# A helical minibinder against the coiled coil of GreA

The site on the bacterial transcription elongation factor GreA posed a problem of mixed chemistry. Its two helices and their connecting loop displayed leucine, isoleucine and valine among lysine, arginine and glutamate, so a binder had to cover a long nonpolar strip while accommodating the charges beside it.

Target sequence: MDNHNDKIQFTPSGLEELKTELTELKDLKLPSAIERVARARDFGDLSENAEYHAAKEELSFIEGRLEELEDIIAKAQVVGSPSHGSIDIGCKVTIDLNGSEHTYEIVGDWEADPLKKKISHTSPLGQALLGKKKGESVEFEAPAGKVVYKIKKIH

Starting minibinder, 64 residues: MSPLLARLKFEMHLLLFEILVEDGDLDEARPHANVMLGIDPRDASEKDLAAFDRLLRQYRRMRQ

This is the structural model for those sequences.
Amino acid sequence: MDNHNDKIQFTPSGLEELKTELTELKDLKLPSAIERVARARDFGDLSENAEYHAAKEELSFIEGRLEELEDIIAKAQVVGSPSHGSIDIGCKVTIDLNGSEHTYEIVGDWEADPLKKKISHTSPLGQALLGKKKGESVEFEAPAGKVVYKIKKIH
Amino acid sequence: MSPLLARLKFEMHLLLFEILVEDGDLDEARPHANVMLGIDPRDASEKDLAAFDRLLRQYRRMRQ
Repeated sequence: MDNHNDKIQFTPSGLEELKTELTELKDLKLPSAIERVARARDFGDLSENAEYHAAKEELSFIEGRLEELEDIIAKAQVVGSPSHGSIDIGCKVTIDLNGSEHTYEIVGDWEADPLKKKISHTSPLGQALLGKKKGESVEFEAPAGKVVYKIKKIH
Repeated sequence: MSPLLARLKFEMHLLLFEILVEDGDLDEARPHANVMLGIDPRDASEKDLAAFDRLLRQYRRMRQ
């Protein structure tokens, strides 16, 4: 059985952001949360019961996040350099759609951010763009029918 | 896994296991015990290993 469907694609910078968060959890938040619970239990009285429960909840949250980040990073696959002039994850592309130019960056699912024009490689538009070269026209299905766009520039 | 991370994870899971056993939440406690059983004993302190052993015995008694 291939496990390639377990891979999560990242730009190098996107993966470094996650590794930075993991380091912060390991070096700062986890030791602090462990100590917080220990202190709350050492003074054990009913007025500190609310602090004990808050400390317990924080530790549980950190445990869950740590497990999540470890899983994501273990499945991470960093996109190599763009090597042959076709659109791949990590590329920034400009398209012409009905006379309007739009510029998008193709990113992994975890990195998608519509406000910053970062579209996932698994989205309908991302899938349509992957593998295309400058000058190609591509059809995209829209509610009003098919729309044709042209690859103007691969940055 | 680095030895430092393994030690911290053992400490974290031990504390969560203890809390959940004391609260009687045995089904929620079980995964933490399983994680600790999978960590190399050399990456945990003797104190924490002894504490885990005591808590695991308590957990088993409570499940009977």

All structures and binding effects described here were model predictions, and experiments might show something different.

The starting binder met the site with helix 1. Its L5, L8, M12, H13, L15, L16 and I19 lay against the target helices, while its K9 formed a salt bridge with target E70, its E18 and E22 with target R41, and its D23 with target K56. Each mutant carried one replacement in the binder and was compared with the parent sequence, meaning the best design at that point. Below, residues belong to the binder unless marked as the target's.

## Helix 1 and the loop beyond it

With K9N, predicted affinity fell. The lysine had formed a salt bridge with target E70, and the mutant could not be placed reliably on the target. Asparagine is shorter and uncharged, so it probably could not stand in for lysine beside this acidic stretch. K9 was kept.

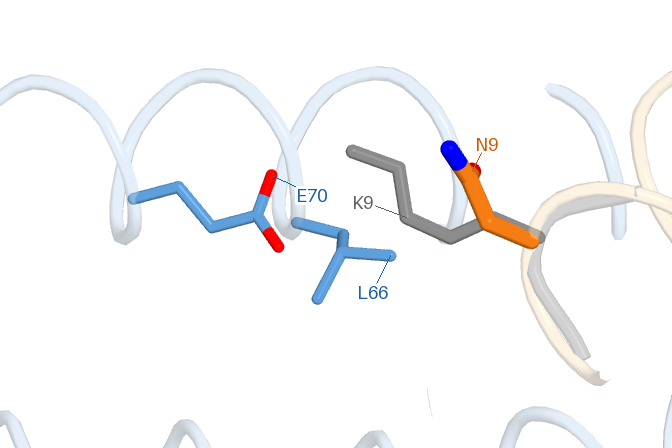
K9N laid onto the parent's pose near target L66 and E70, with the old side chain gray, the new one orange and target residues blue, as in all close-ups. Throughout, dashed lines are the polar contacts of just the one model drawn; the discussion ignores those that don't recur across predictions.

D25R raised predicted affinity. In the loop after helix 1, aspartate had made no lasting contact with the target, whereas arginine rested against target L46 and hydrogen-bonded to target S47. Its long aliphatic stem and polar tip plausibly suited that pairing of nonpolar and polar neighbors. Although M12 lost contact with target L30, this mutant became the parent sequence.

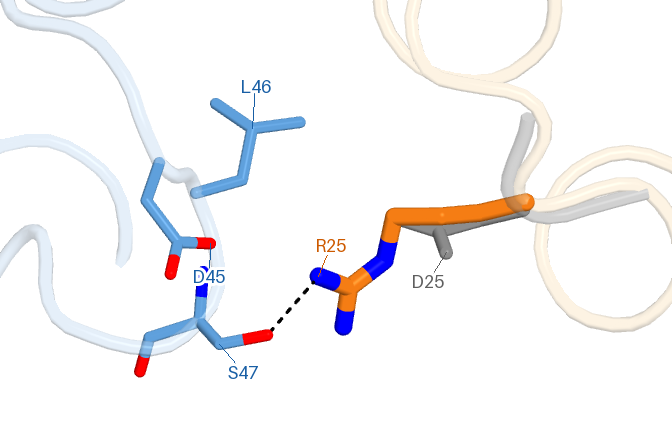
D25R, with the old binder laid onto the new pose, beside target D45, L46 and S47.

Predicted affinity dropped with M12S. Methionine, midway along helix 1, had reached both target L59 and E63, but serine touched only the leucine. A small polar side chain likely left part of the nonpolar strip uncovered, and M12 stayed.

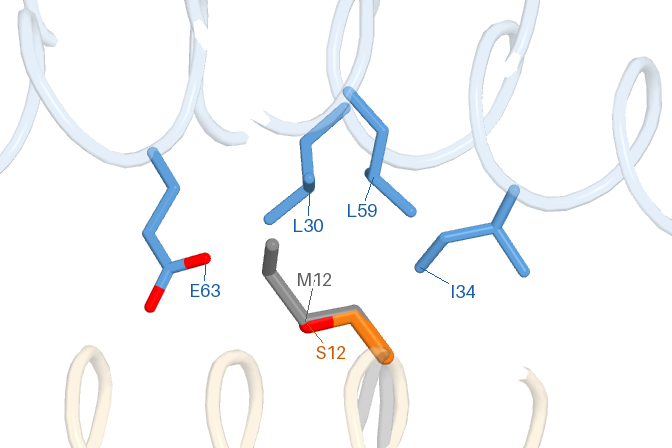
M12S with target L30, I34, L59 and E63.

The replacement D23F brought a rise in predicted affinity and was carried forward. In the parent sequence this aspartate, at the end of helix 1, lay against target L46 and no longer showed its initial salt bridge. Phenylalanine kept the leucine contact and added target G44, while M12 regained target L30. Glycine leaves the backbone accessible, which may have given the flat ring a surface to lie on.

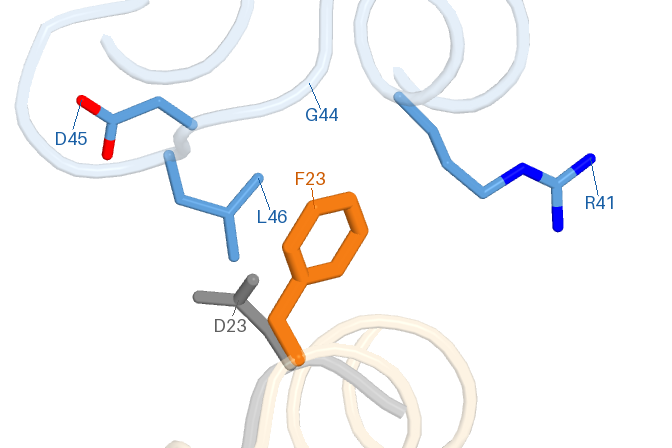
D23F with target R41, G44, D45 and L46.

For L15V, predicted affinity rose. Leucine had touched target I34 and V37; the smaller valine held both and added target A38, and I19 gained a contact with target V37. Gaining contacts from a shorter side chain suggested that the helices could settle together more closely. V15 joined F23 and R25 in the parent sequence.

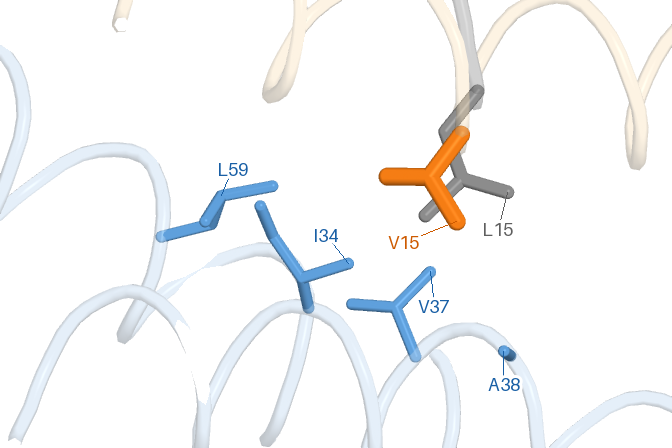
L15V with target I34, V37, A38 and L59.

## The N-terminus and the packing face

S2Y lowered predicted affinity sharply. Serine, just ahead of helix 1, had hydrogen-bonded to target E70. Tyrosine instead leaned on target E70 and A74, and farther along, V15 lost target V37. The new packing apparently did not make up for the lost hydrogen bond and the disturbed central fit, so serine remained.

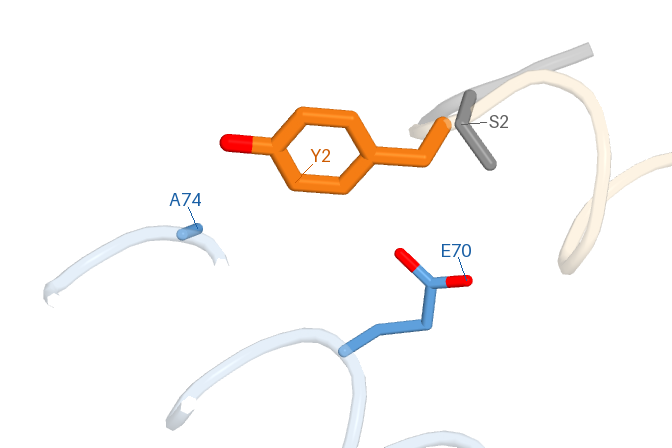
S2Y with target E70 and A74.

A large fall in predicted affinity followed E18Y, which was set aside. By this stage the glutamate only grazed target R41, yet the tyrosine mutant had no dependable bound arrangement. So faint a contact did not explain the size of the loss, although longer-range attraction to the arginine may have mattered.

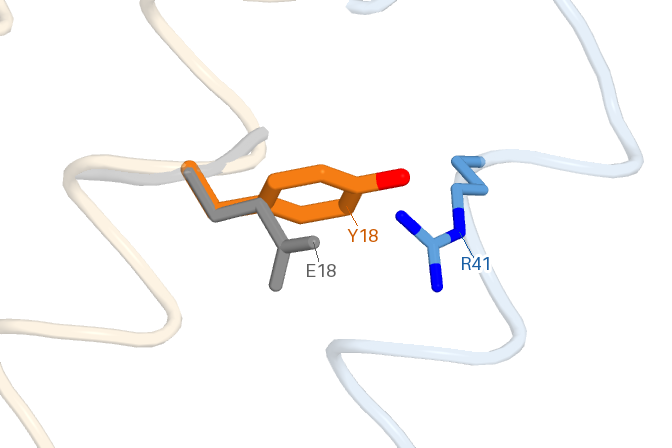
E18Y laid onto the parent's pose beside target R41.

With S2H, predicted affinity fell far below that of the parent sequence. Histidine still made a hydrogen bond to target E70, now through backbone, and this modest change left the result largely unexplained. Taken with the tyrosine mutant, it suggested that a small hydroxyl suited this spot better than a ring. Serine also often caps the start of a helix, a possible further reason to keep it.

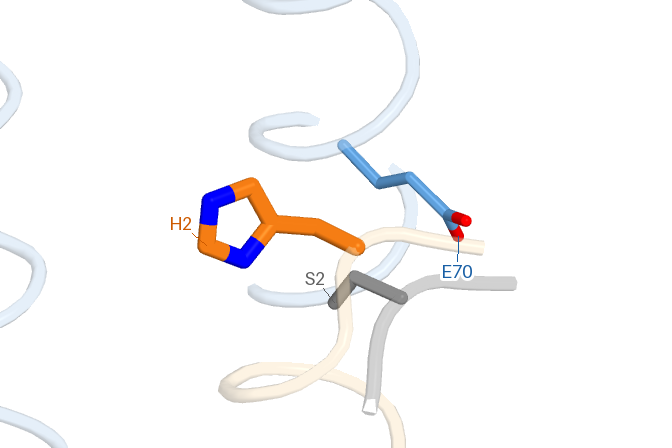
S2H with target E70.

V15M sent predicted affinity down steeply. Methionine retained target I34 and V37 but gave up target A38; elsewhere, I19 lost target V37 and L8 lost target L66. Locally this resembled the earlier leucine arrangement, consistent with a longer side chain holding the helices apart. Valine was retained.

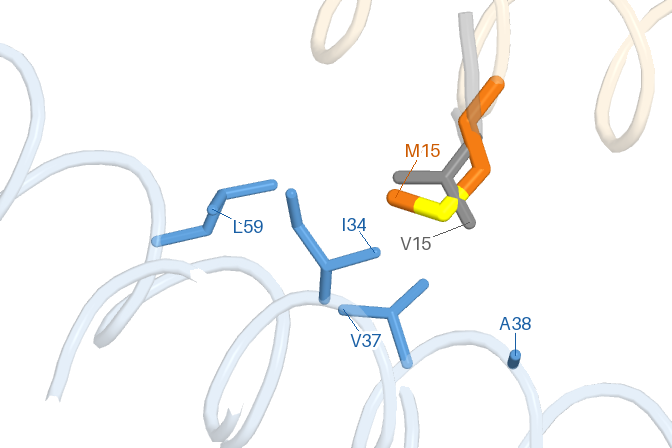
V15M with target I34, V37, A38 and L59.

Predicted affinity also fell heavily with L16F, and leucine stayed. It had rested on target L59 alone, while phenylalanine reached target V37, Y52 and K56 as well. The contacts by themselves did not account for the decline. One possibility was that the rigid ring touched more neighbors because it crowded the space between the target helices.

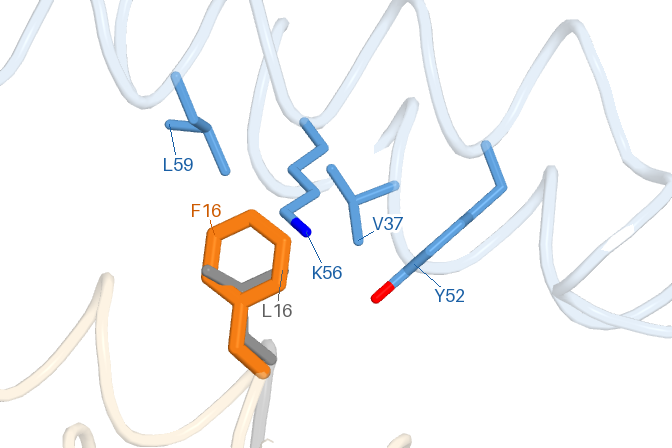
L16F with target V37, Y52, K56 and L59.

The isomeric replacement L8I reduced predicted affinity and was not adopted. Both side chains sat against target K26, L30 and L66, so no change of partners explained it. Isoleucine branches next to the backbone and favors a helix less than leucine does, and either shape or helix stability could have been responsible.

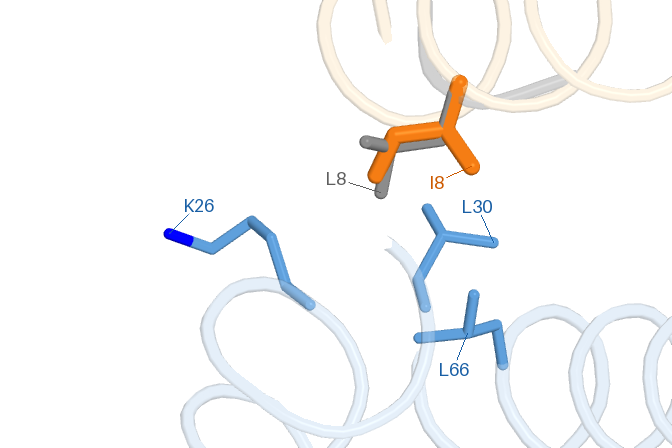
L8I with target K26, L30 and L66.

## The outer turns of helix 1

F23I produced a steep drop in predicted affinity. In the parent sequence, phenylalanine now spanned target R41, G44 and L46, of which isoleucine reached only the last. R25 also lost target L46 and V15 lost target V37, although I19 picked up target Y52. A compact branched group seemed unable to cover the target loop as the ring had, and F23 was kept.

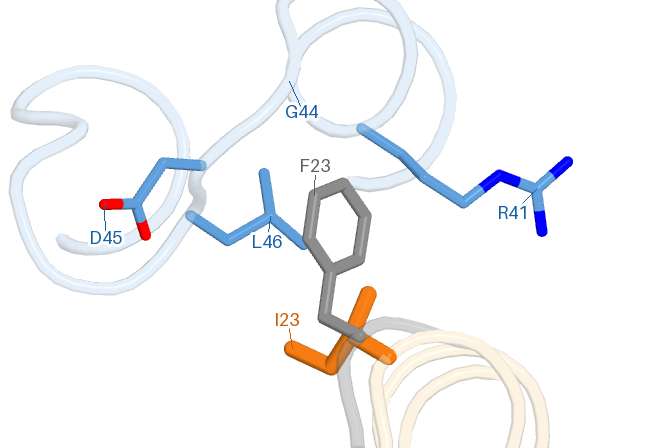
F23I with target R41, G44, D45 and L46.

In the L4K mutant, predicted affinity declined. Lysine, near the start of helix 1, preserved leucine's contact with target K26 and added a salt bridge to target D27. I19 gained target Y52, but L8, V15 and F23 lost target L66, V37 and R41, respectively. The peripheral ion pair may have come at the price of packing along the helix, and the parent sequence stood.

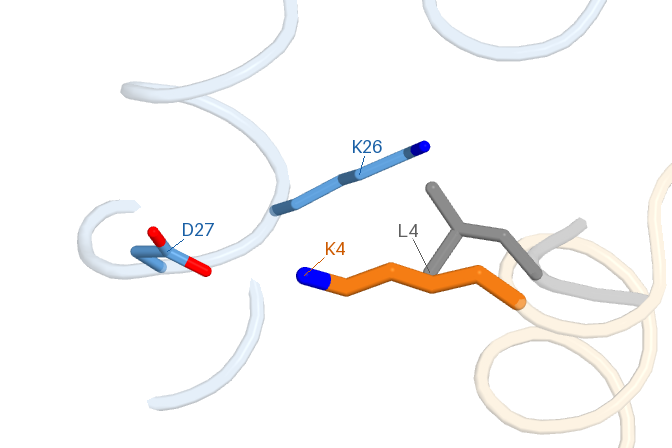
L4K with target K26 and D27.

I19W cut predicted affinity greatly and was discarded. Isoleucine had linked target V37 in the helix with target L46 in the loop. Tryptophan lay against target R41 and Y52 instead, and both F23 and R25 lost their hold on target L46. The bulky indole probably displaced this end of the binder from the target loop.

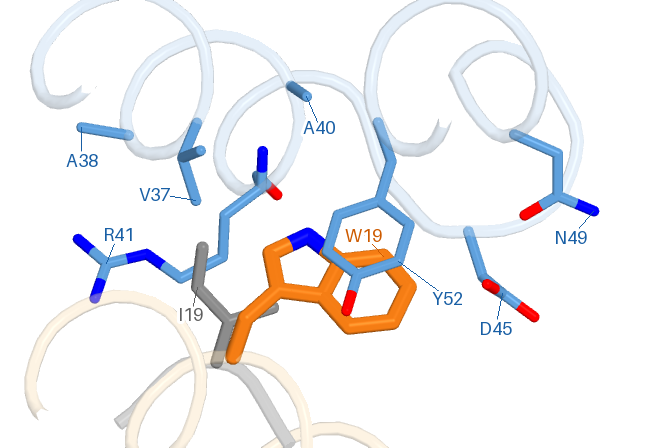
I19W with target residues including V37, R41 and Y52.

Predicted affinity fell a long way with F23L. Leucine kept target L46 but not target R41 or G44, while L8 lost target L66 and V15 lost target I34. As with isoleucine, hydrophobicity alone appeared insufficient. The ring, which was retained, offered a flat face of the kind that can lie along arginine and exposed backbone.

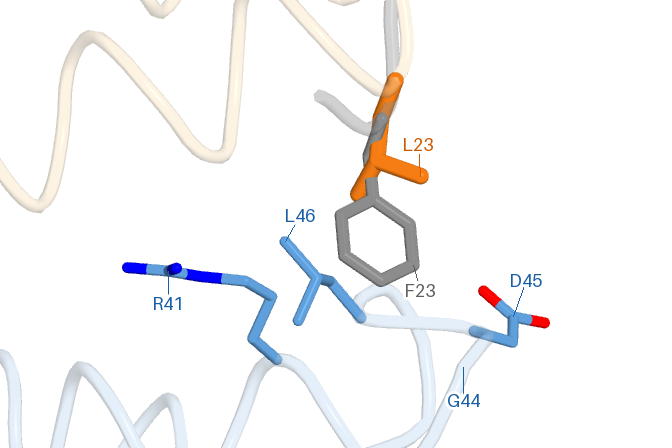
F23L with target R41, G44, D45 and L46.

F23E lowered predicted affinity too, though less severely than the aliphatic replacements. Glutamate likewise touched only target L46, and V15 lost target V37. Its charge might have been partly compensated by nearby target R41, but no salt bridge appeared. Phenylalanine stayed, as the only residue tried here that covered target G44.

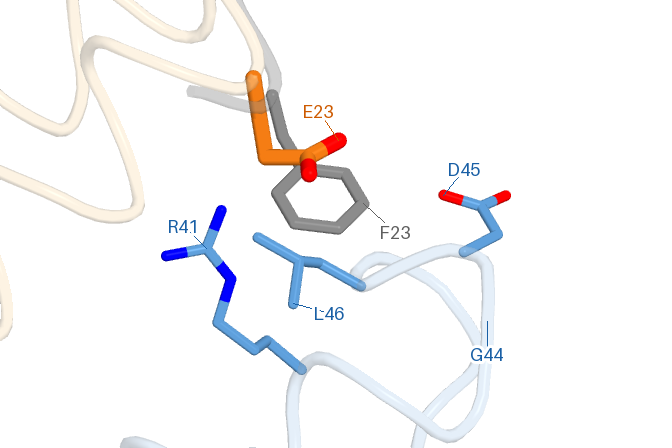
F23E with target R41, G44, D45 and L46.

## The central turns of helix 1

With E18F, predicted affinity dropped sharply. The glutamate's marginal contact with target R41 gave way to a complex too uncertain to interpret. Tyrosine and phenylalanine had thus fared alike, pointing to either the lost negative charge or the added aromatic bulk, which these mutants could not separate. E18 remained.

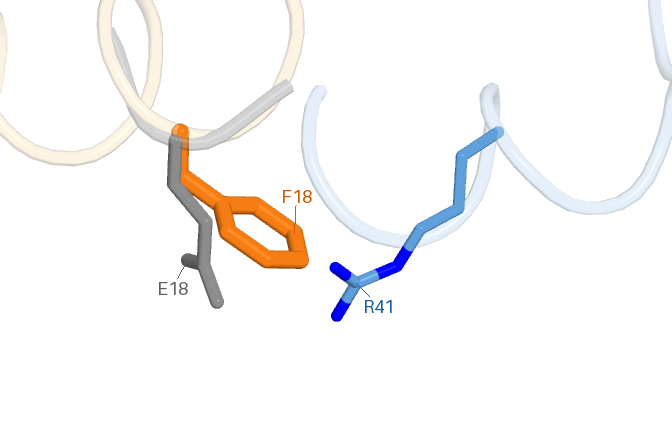
E18F laid onto the parent's pose beside target R41.

V15W caused a large fall in predicted affinity and was not kept. Valine had nestled against target I34, V37 and A38, whereas no trustworthy placement emerged for the mutant. Leucine, methionine and tryptophan all ranked below valine, supporting the inference that there was little room here.

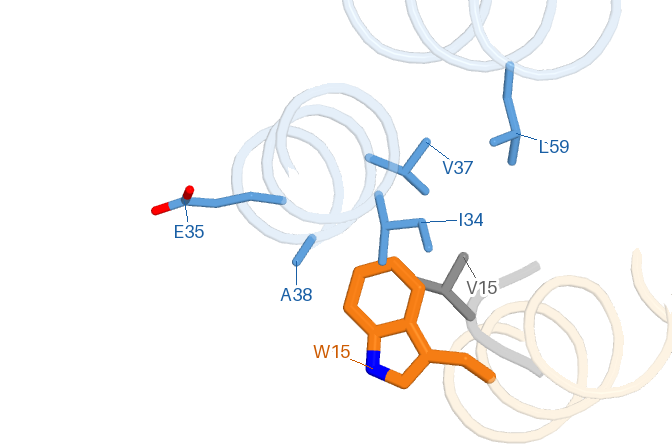
V15W with target I34, E35, V37, A38 and L59.

Predicted affinity fell steeply for M12R, leaving the parent sequence unchanged. Methionine had lain across target L30, L59 and E63, and the arginine mutant's binding geometry was unresolved. Despite the nearby target glutamate, burying a charge between leucines was probably costly. Together with the serine result, this suggested a need for both length and nonpolar character.

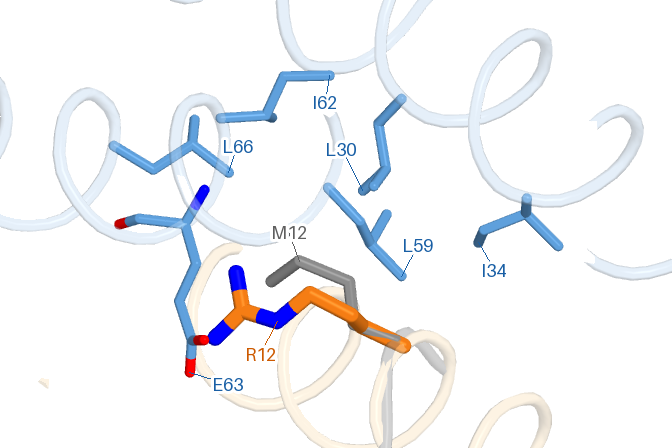
M12R laid onto the parent's pose among target residues including L30, L59 and E63.

## The whole interface

The best design was L15V+D23F+D25R. Its predicted affinity had risen far above that of the start, and its interface was modelled with confidence.

Final sequence: MSPLLARLKFEMHLVLFEILVEFGRLDEARPHANVMLGIDPRDASEKDLAAFDRLLRQYRRMRQ

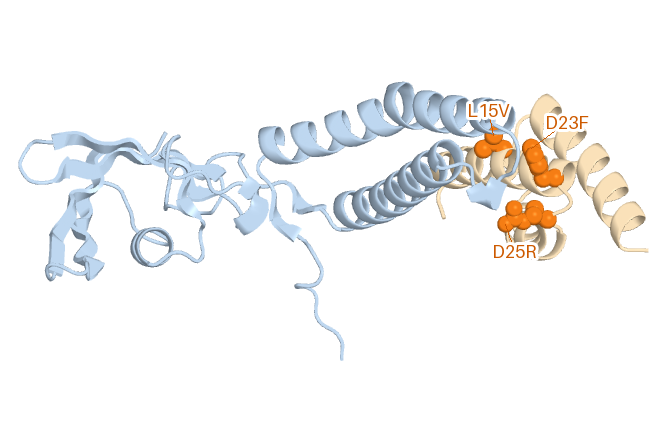
The final complex, with the target pale blue, the binder pale orange and the side chains of L15V+D23F+D25R as orange spheres.

The predictions favored a helix with a closely fitted nonpolar face: leucine at binder position 8 against target K26, L30 and L66, methionine at 12 across target L30, L59 and E63, a small valine at 15 against target I34, V37 and A38, leucine at 16 on target L59, and isoleucine at 19 between target V37 and L46. At the target loop, they favored a phenylalanine ring at 23 over target R41, G44 and L46, and arginine at 25 reaching target L46 and S47.

Around that face, the preferred polar residues were serine at 2 for target E70, lysine at 9, which finally paired with target E63 and E67, and glutamate at 18 near target R41. L5 lay against target E67 and E70, H13 hydrogen-bonded to target E63 and E22 paired with target R41, but none of these was varied.

The predictions disfavored rings at 2 and 18, extra bulk at 15, 16 and 19, polar or charged residues at 12, and aliphatic or acidic residues at 23, along with lysine at 4, isoleucine at 8 and asparagine at 9. Added contacts were no guarantee of higher predicted affinity; it rose where the new side chain fitted while leaving the rest of the helix's packing largely intact.